Side-chain edits in an antibody Fv modelled against bacterial CutA

A histidine at the end of a helix stood out in the site on CutA, a bacterial divalent-cation tolerance protein, because both chains of the starting antibody Fv converged on it. All structures and binding effects here were computed by a prediction model and are presumably fair estimates, but none was measured.

Target sequence: MTKAAPAEAAIVMTTAGSEADAESLASAMVESRLAACVQVMPIRSFYVWRGKPQRDAEWLLLIKTRGEHYVALETFIRAHHGYETPEIVMVPVSAGSPDYLAWLTARTELAARA

Starting design: VH: QVQLQESGPGLVKPSETLSLTCTVSGGSISTSNKFWGWIRQPPGKGLEWIGSIFDTEATYYNPSLKSRVTISVDTSKNQFSLKMNSMTAADTAVYYCARTGDSDSDTRKYWGKHAFAYWGQGTLVTVSS VL: QSALTQPPSVSGAPGQRVAISCTGSSANIGSDFGVHWYQQLPRTAPKLLIYGNNKRPSGVPDRFSGSQSGTSASLVITGLQPEDEADYFCQSYDIALSAMVFGTGTKVTVL

This is the structural model for those sequences.
């Protein structure tokens, strides 16, 4: 533990139904400083929706942020997402390299109030 | 089903604050996962979005009006309200409240998310000295 | 960008086809949130006519259809009827502004 530790880092995950939607969400979250970085990757998703099996191509967003931004980030994603019930989950980061964590903290300092 | 009704004064003096309320019946504002919006229309002109509240959590405003607009919710009365400061003659318009549509897709895509499916009747607000 | 661009008016005879264009940007029409259309009869509230580019709410006749390509959208009315004489507005969501954006409006006149 450190006395000047960066804000507790987290990875928030969501998905998008198109690359264009994923890129739009990613850009908006970074520009608003709700996220330091958003990584986007193509995935396949298998699930049941309204009683019907689904097999979709989607785009996973790995949102690098600080844990204290989760509520603001969840609200932002819910408001701007094209899905009725988007996946929005957070995983805390238990350890990271100090320079990266400092950078993440600096990039997210102005966005706490979306 | 869901019904919206605007209420408030029809006449406002210049520089005063407009206060309008939208009463919602047939559905709840809380936990709705919907946008609840105010839209205005000057006589003979087009529609202008003023702002919206998403559920009861976040407000979004037209950038050109943002400095003088506040939208709020009273969950106990199932109402949402518009306050607009510093009214001028240019603000004379019919003011509508509206709610976005339901999801009716057999996929997860919510095509109606930002489409206003339910509208109040509108109320004319005249700004006159 | 404060409004999506529409022609001020279009006209057609009963039974004919009219098309209304709506032009915006990559942040609004060009994003994947869909373009929506409203019909407004004189002195009434707007009514949602098309949502999600091409979907009709219950009760809207299939002579109304919509499409979107790039940063433009179109509403087409076939089999034009006298009761279709109204103002028509497009609308989209602009993710860069977090704003609902309406078009300038088009008056349809039935000759």
């Amino acid at each position: 533990m450190t006395k000047a530790a960066p804000a507790e880092a987290a990875i928030v995950m969501t998905t998008a139904g198109s690359e264009a939607d994923a890129e739009s969400l990613a850009s908006a979250m970074v520009e608003s400083r709700l996220a330091a970085c958003v990584q986007v990757m193509p995935i396949r998703s298998f699930y049941v929706w309204r009683g019907k099996p689904q097999r979709d191509a989607e785009w996973l967003l790995l949102i690098k942020t600080r844990g204290e931004h989760y509520v603001a980030l969840e609200t932002f994603i819910r408001a701007h997402h094209g899905y009725e019930t988007p996946e929005i989950v957070m995983v805390p980061v238990s350890a990271g390299s100090p320079d990266y964590l400092a950078w993440l903290t600096a990039r997210t300092e102005l966005a706490a109030r979306a | 089903q869901v019904q919206l009704q605007e209420s408030g004064p029809g006449l406002v003096k210049p520089s005063e604050t407009l206060s309008l309320t939208c009463t919602v019946s047939g559905g709840s504002i809380s936990t709705s996962n919907k946008f609840w919006g105010w839209i205005r229309q000057p006589p003979g002109k087009g529609l202008e979005w003023i702002g919206s509240i998403f559920d009861t959590e976040a407000t979004y405003y037209n950038p050109s009006l943002k400095s003088r607009v506040t939208i709020s919710v009273d969950t106990s009365k199932n109402q949402f309200s518009l306050k607009m400061n510093s009214m001028t003659a240019a603000d004379t318009a019919v003011y509508y409240c509206a709610r976005t549509g339901d999801s009716d897709s057999d996929t997860r895509k919510y095509w109606g998310k930002h489409a206003f499916a339910y509208w109040g009747q509108g109320t004319l607000v005249t700004v006159s000295s | 960008q404060s409004a999506l661009t529409q022609p001020p008016s279009v006209s057609g005879a009963p039974g004919q086809r009219v098309a209304i264009s709506c032009t915006g940007s990559s942040a609004n029409i060009g994003s994947d949130f869909g373009v929506h259309w409203y019909q407004q009869l004189p002195r009434t509230a707007p009514k949602l006519l098309i949502y999600g580019n091409n979907k009709r709410p219950s009760g809207v006749p299939d002579r109304f259809s919509g499409s979107q390509s790039g940063t433009s959208a179109s509403l087409v009315i076939t089999g034009l009827q006298p009761e279709d004489e109204a103002d028509y507005f497009c609308q989209s969501y602009d993710i860069a502004l977090s704003a609902m954006v309406f078009g300038t409006g088009t008056k349809v006149t039935v000759l």

Numbering is sequential along each chain. The histidine, target H80, followed R78 and A79, while the third heavy-chain binding loop reached toward target Y47, W49 and E84. Each candidate was made from, and compared with, the running best, initially the starting design.

The first candidate combined heavy-chain F54L + S103T with light-chain Y93F. F54 had rested against target R78 and A79, S103 had hydrogen-bonded to target E84, and Y93 to H80. Predicted affinity was lower. No reliable binding geometry emerged, so the loss could not be traced to any one edit.

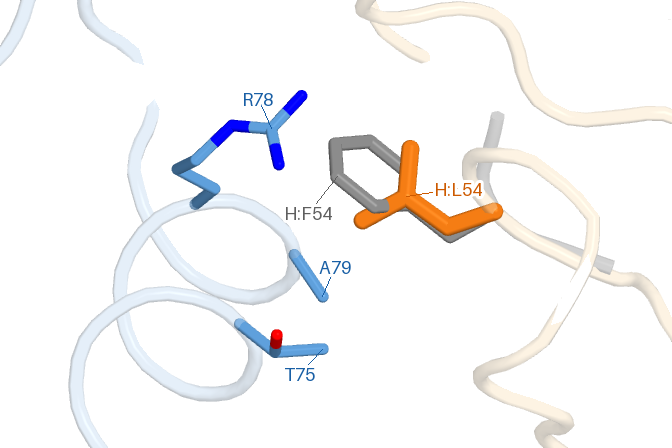
Heavy-chain F54L beside target T75, R78 and A79, with the old side chain gray, the new one orange and target residues blue. Here and below, any dashes link polar atoms that lie close in one sampled model; a bond that most other predictions lack is treated as absent in the text.

Heavy-chain N33Q + F54M + S103G changed two of the same positions along with N33, which had hydrogen-bonded to the target E84 backbone. The set was predicted to be harmful, and its placement was uncertain. Glycine cannot make serine's side-chain bond and methionine lacks a flat ring, but neither change was isolated.

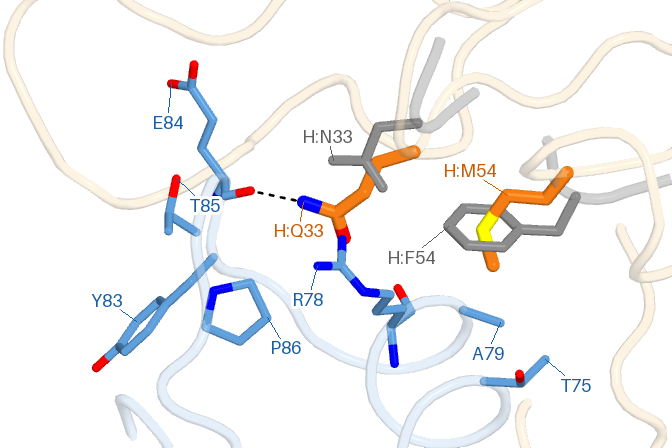
Heavy-chain F54M and N33Q near target R78, A79 and E84.

Next came heavy-chain K113S with light-chain D32N + Y93F. K113 had bonded to the backbone of target R78 and H81, D32 to target S18, and Y93 to H80. Computed binding went down sharply, leaving no dependable model of the complex. Serine probably could not match lysine's reach to the helix end, although the lost tyrosine hydroxyl could also have mattered.

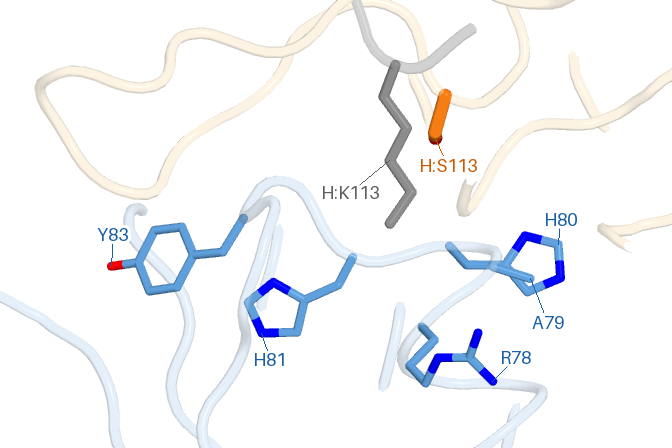
Heavy-chain K113S near target R78, A79, H80 and H81.

Heavy-chain Y60E + K113N was paired with light-chain S98N. Besides K113, this replaced a ring lying against target A79 and H80 and a serine hydrogen-bonded to H80. Predicted affinity fell. E60 only grazed H80, N113 bonded to the A79 backbone in place of lysine's partners, and N98 made no lasting contact. New H80 contacts from heavy-chain F35 and H114 apparently did not compensate.

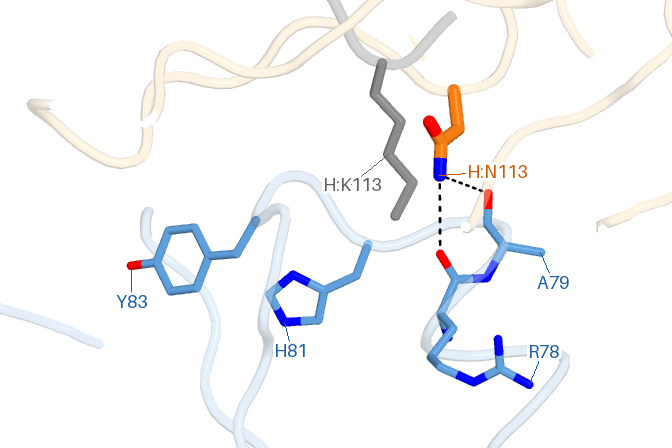
Heavy-chain K113N near target R78, A79 and H81.

Heavy-chain H114G replaced a histidine that had hydrogen-bonded to the target A79 backbone. This single edit was predicted to be severely damaging, and the Fv could no longer be placed with confidence. Glycine removes the side chain and adds flexibility, so it may have cost both the bond and the loop's shape.

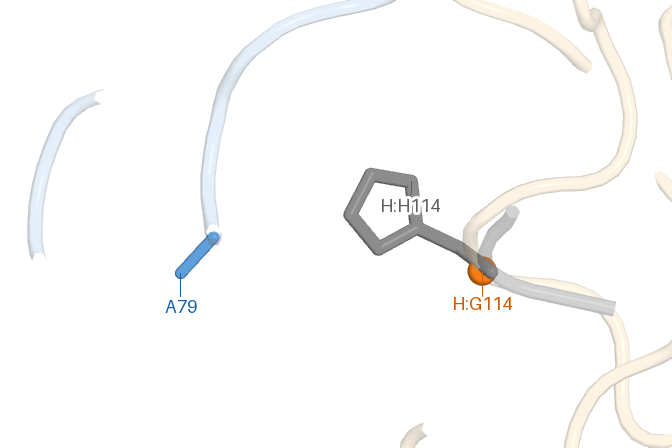
Heavy-chain H114G near target A79, with the variant laid onto the earlier design's pose.

Heavy-chain F54Q + E57L was tested with light-chain F33H. F54 had covered target R78 and A79, E57 had formed a salt bridge to R78 and a hydrogen bond to target T75, and F33 had touched H80. Predicted affinity was much lower, with no trustworthy arrangement to inspect. Losing both a ring and a negative charge beside R78 was a plausible cause.

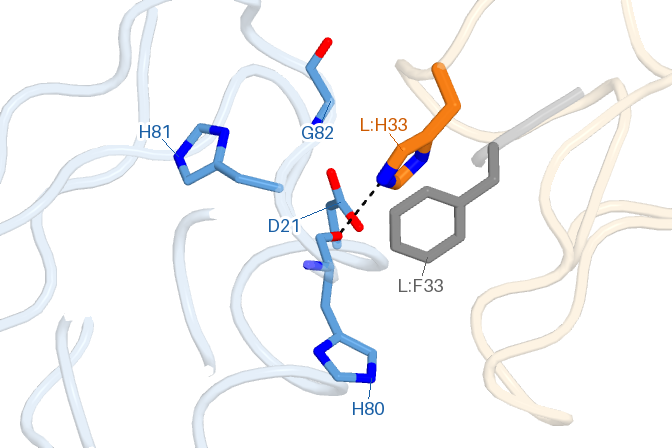
Light-chain F33H near target D21, H80, H81 and G82.

Heavy-chain F35L + Y60L with light-chain D32Y altered two rings touching target A79 and an aspartate close to the like-charged target D21. Computed binding was essentially unchanged, and the running best stood. L35 lost contact, L60 kept only A79, and heavy-chain E57 lost its bonds to T75 and R78. Y32 settled against target D21 and G82, so relief of charge repulsion may have offset those losses.

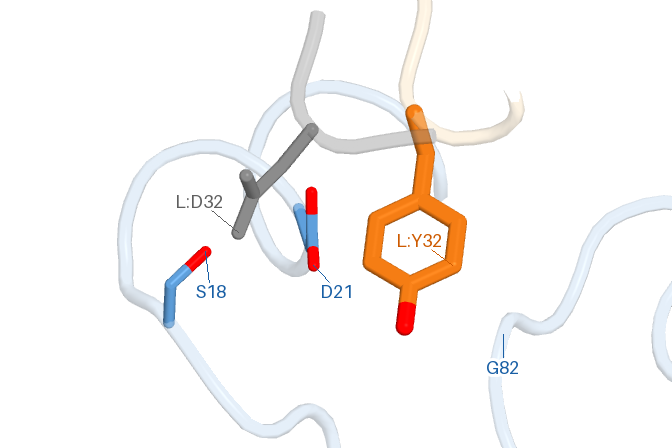
Light-chain D32Y near target S18, D21 and G82.

Heavy-chain F54Y added a hydroxyl to the ring lying over target R78 and A79. The edit was predicted to be advantageous, and this candidate became the running best. Y54 retained both contacts and hydrogen-bonded to the side chain and backbone of R78. Tyrosine probably suited the spot because arginine offers a surface for a ring as well as polar partners for a hydroxyl.

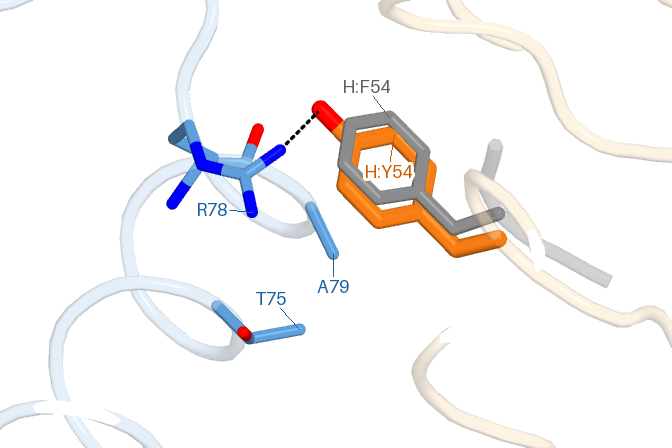
Heavy-chain F54Y beside target T75, R78 and A79.

Light-chain F33L replaced a ring that by then touched target H80 and H81. Computed binding went up, and the edit was carried forward. L33 merely brushed the target, light-chain I95 lost its H80 contact, and heavy-chain K109 came to lie against target Y83. These contacts did not clearly explain the gain.

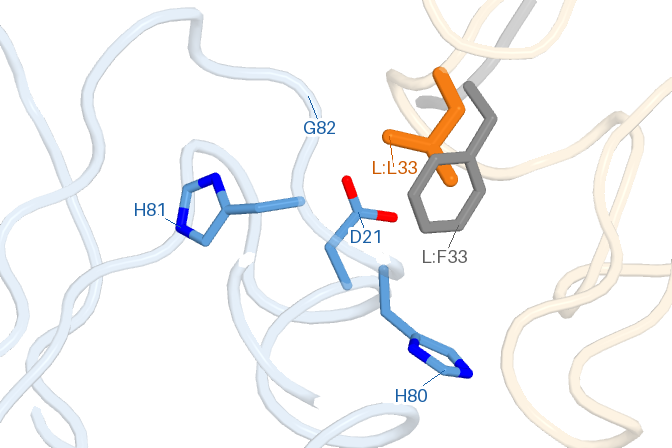
Light-chain F33L near target D21, H80, H81 and G82.

Heavy-chain D55E was then combined with light-chain D32N + L33H. D55 had formed a salt bridge with target R78, D32 had bonded through its backbone to target D21, and L33 had made only faint contacts. The combination was predicted to be strongly harmful. E55 kept the bridge and H33 bonded to the H80 backbone, but N32 hardly reached the target. Heavy-chain Y54 and E57 each lost a bond to R78, and heavy-chain T107 lost one to W49, suggesting a wider disturbance of the fit.

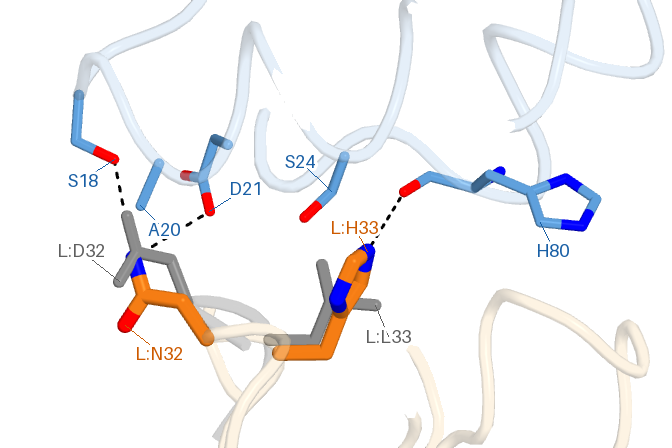
Light-chain D32N and L33H near target S18, D21 and H80, with the old binder laid onto the new pose.

Another candidate joined heavy-chain S103N to light-chain D32E + D94V. S103 had hydrogen-bonded to target E84, D32 had sat beside D21, and D94 had made no stable target contact. Predicted affinity was higher, and all three edits entered the running best. N103 kept the E84 bond, while E32 extended to target G17 and S18 despite remaining near D21's charge. Light-chain S31 gained a bond to D21 and I95 regained H80, though V94 stayed clear of the target. A better-seated light chain may explain the gain, but no single edit could be credited.

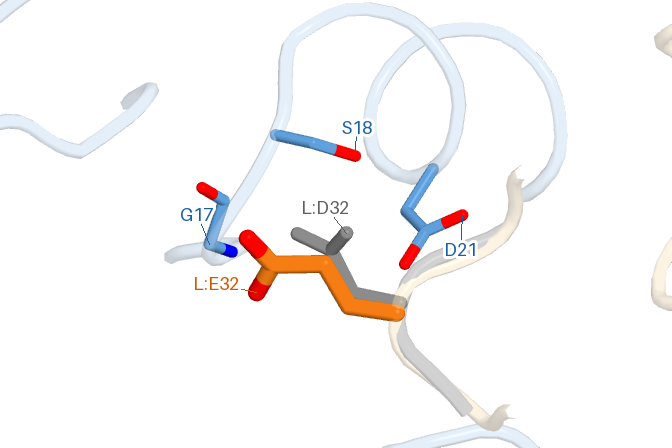
Light-chain D32E beside target G17, S18 and D21.

Heavy-chain F35W + Y54F + N103P changed residues that had touched target A79, bonded to R78 and bonded to E84, respectively. Computed binding went down. W35 added a bond to the A79 backbone, but F54 and P103 kept their contacts without hydrogen bonds. Heavy-chain N33 and D55 also lost their links to E84 and R78. The combined polar losses probably outweighed the new bond.

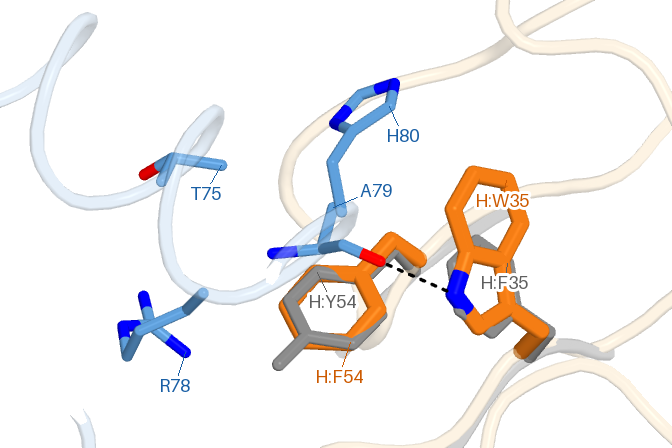
Heavy-chain Y54F and F35W near target R78, A79 and H80.

Heavy-chain D55E, this time alone, lengthened the acid paired with target R78. It was predicted to be tolerated, with no real gain, and was not retained. The salt bridge persisted, suggesting that either acid could reach the flexible arginine and that the earlier loss with D55E depended on the accompanying light-chain edits.

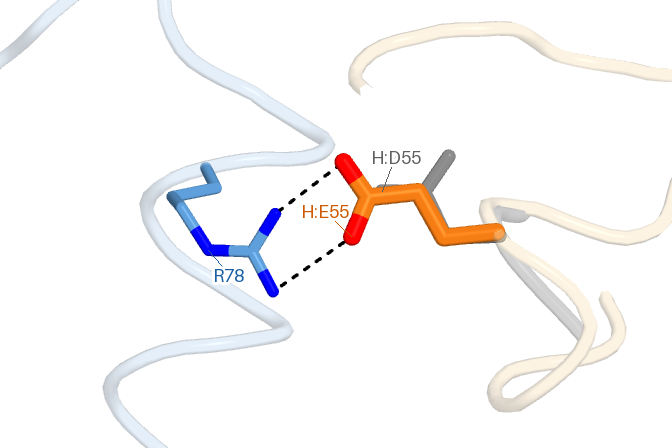
Heavy-chain D55E beside target R78.

Heavy-chain K109M removed the charge from a side chain resting against target Y83. The edit was predicted to be harmless but no better, so lysine stayed. M109 touched target G82 and Y83, and the neighbouring heavy-chain R108 rearranged its contacts. Lysine's hydrocarbon stem, which methionine resembles, probably mattered more here than its charge.

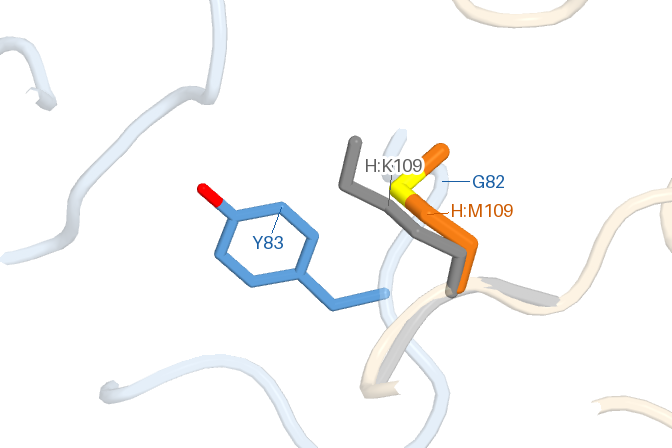
Heavy-chain K109M beside target G82 and Y83.

Heavy-chain F35M + R108I was combined with light-chain S98A. F35 had touched target A79, and S98 had bonded to H80. R108 had lain among target Y47, W49 and Y83, hydrogen-bonding to Y47 and forming salt bridges with target D56 and E58. Predicted affinity dropped steeply. M35 still met A79, and I108 kept the aromatic contacts and a backbone bond to E84, but the salt bridges and the Y47 and H80 bonds disappeared. Arginine's charge was a likely part of the loss, though it was not tested separately.

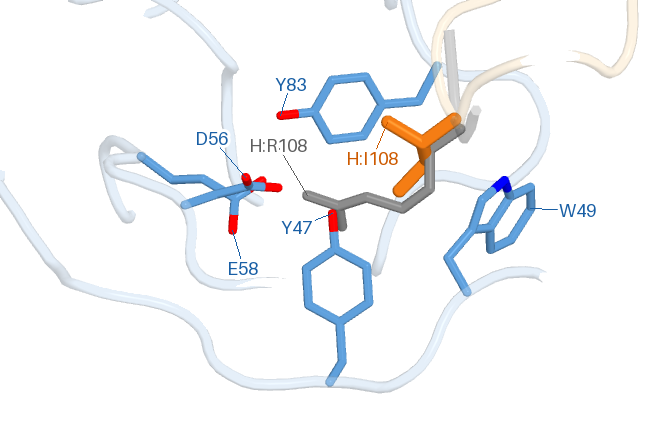
Heavy-chain R108I among target Y47, W49, D56, E58 and Y83.

Light-chain S98G removed the small side chain that touched and hydrogen-bonded to target H80. The edit was predicted to be damaging. G98 made only marginal contact, and light-chain S31 lost its bond to D21. A short hydroxyl-bearing residue appeared to fit here, consistent with asparagine and alanine also failing to keep the H80 bond.

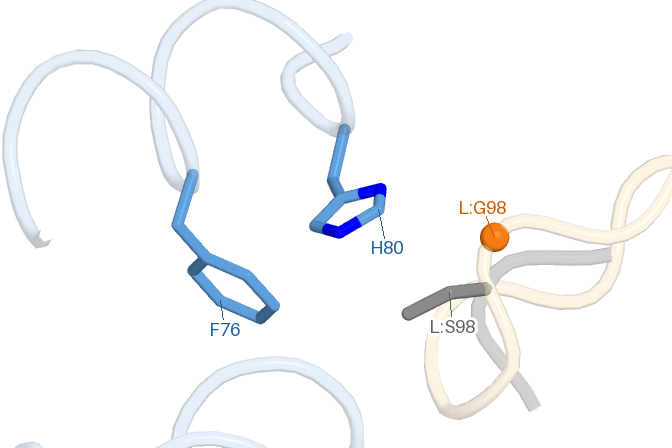
Light-chain S98G near target F76 and H80.

The best design overall carried heavy-chain F54Y + S103N and light-chain D32E + F33L + D94V. Its interface was confidently modelled, and its predicted affinity was far higher than that of the starting design.

Final design: VH: QVQLQESGPGLVKPSETLSLTCTVSGGSISTSNKFWGWIRQPPGKGLEWIGSIYDTEATYYNPSLKSRVTISVDTSKNQFSLKMNSMTAADTAVYYCARTGDNDSDTRKYWGKHAFAYWGQGTLVTVSS VL: QSALTQPPSVSGAPGQRVAISCTGSSANIGSELGVHWYQQLPRTAPKLLIYGNNKRPSGVPDRFSGSQSGTSASLVITGLQPEDEADYFCQSYVIALSAMVFGTGTKVTVL

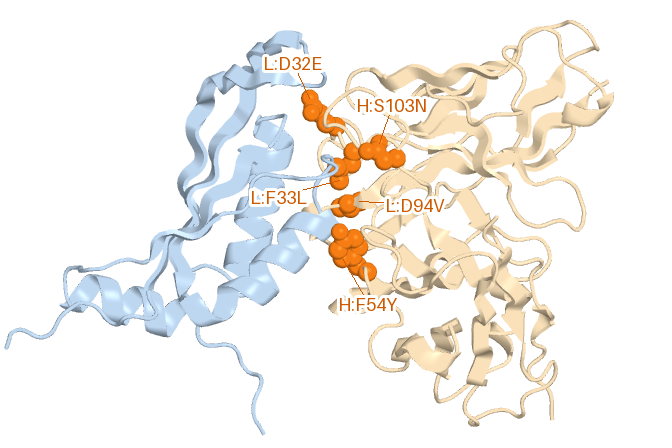
The whole final complex, with the target pale blue, the binder pale orange and side chains differing from the start shown as orange spheres.

Overall, the predictions favored a binder that surrounded target R78, A79 and H80 with rings and well-placed hydrogen bonds. Single edits supported tyrosine at heavy-chain 54, histidine over glycine at heavy-chain 114, serine at light-chain 98 and leucine over phenylalanine at light-chain 33. Either acid served at heavy-chain 55, and lysine or methionine at heavy-chain 109. Grouped edits suggested, less firmly, keeping heavy-chain R108 in the aromatic and acidic patch, heavy-chain K113 at the helix end, light-chain Y93 on H80 and a hydrogen-bond donor at heavy-chain 103 facing E84. The changes to avoid were glycine at heavy-chain 114 or light-chain 98 and combinations that stripped polar partners from target R78, H80, E58 or E84.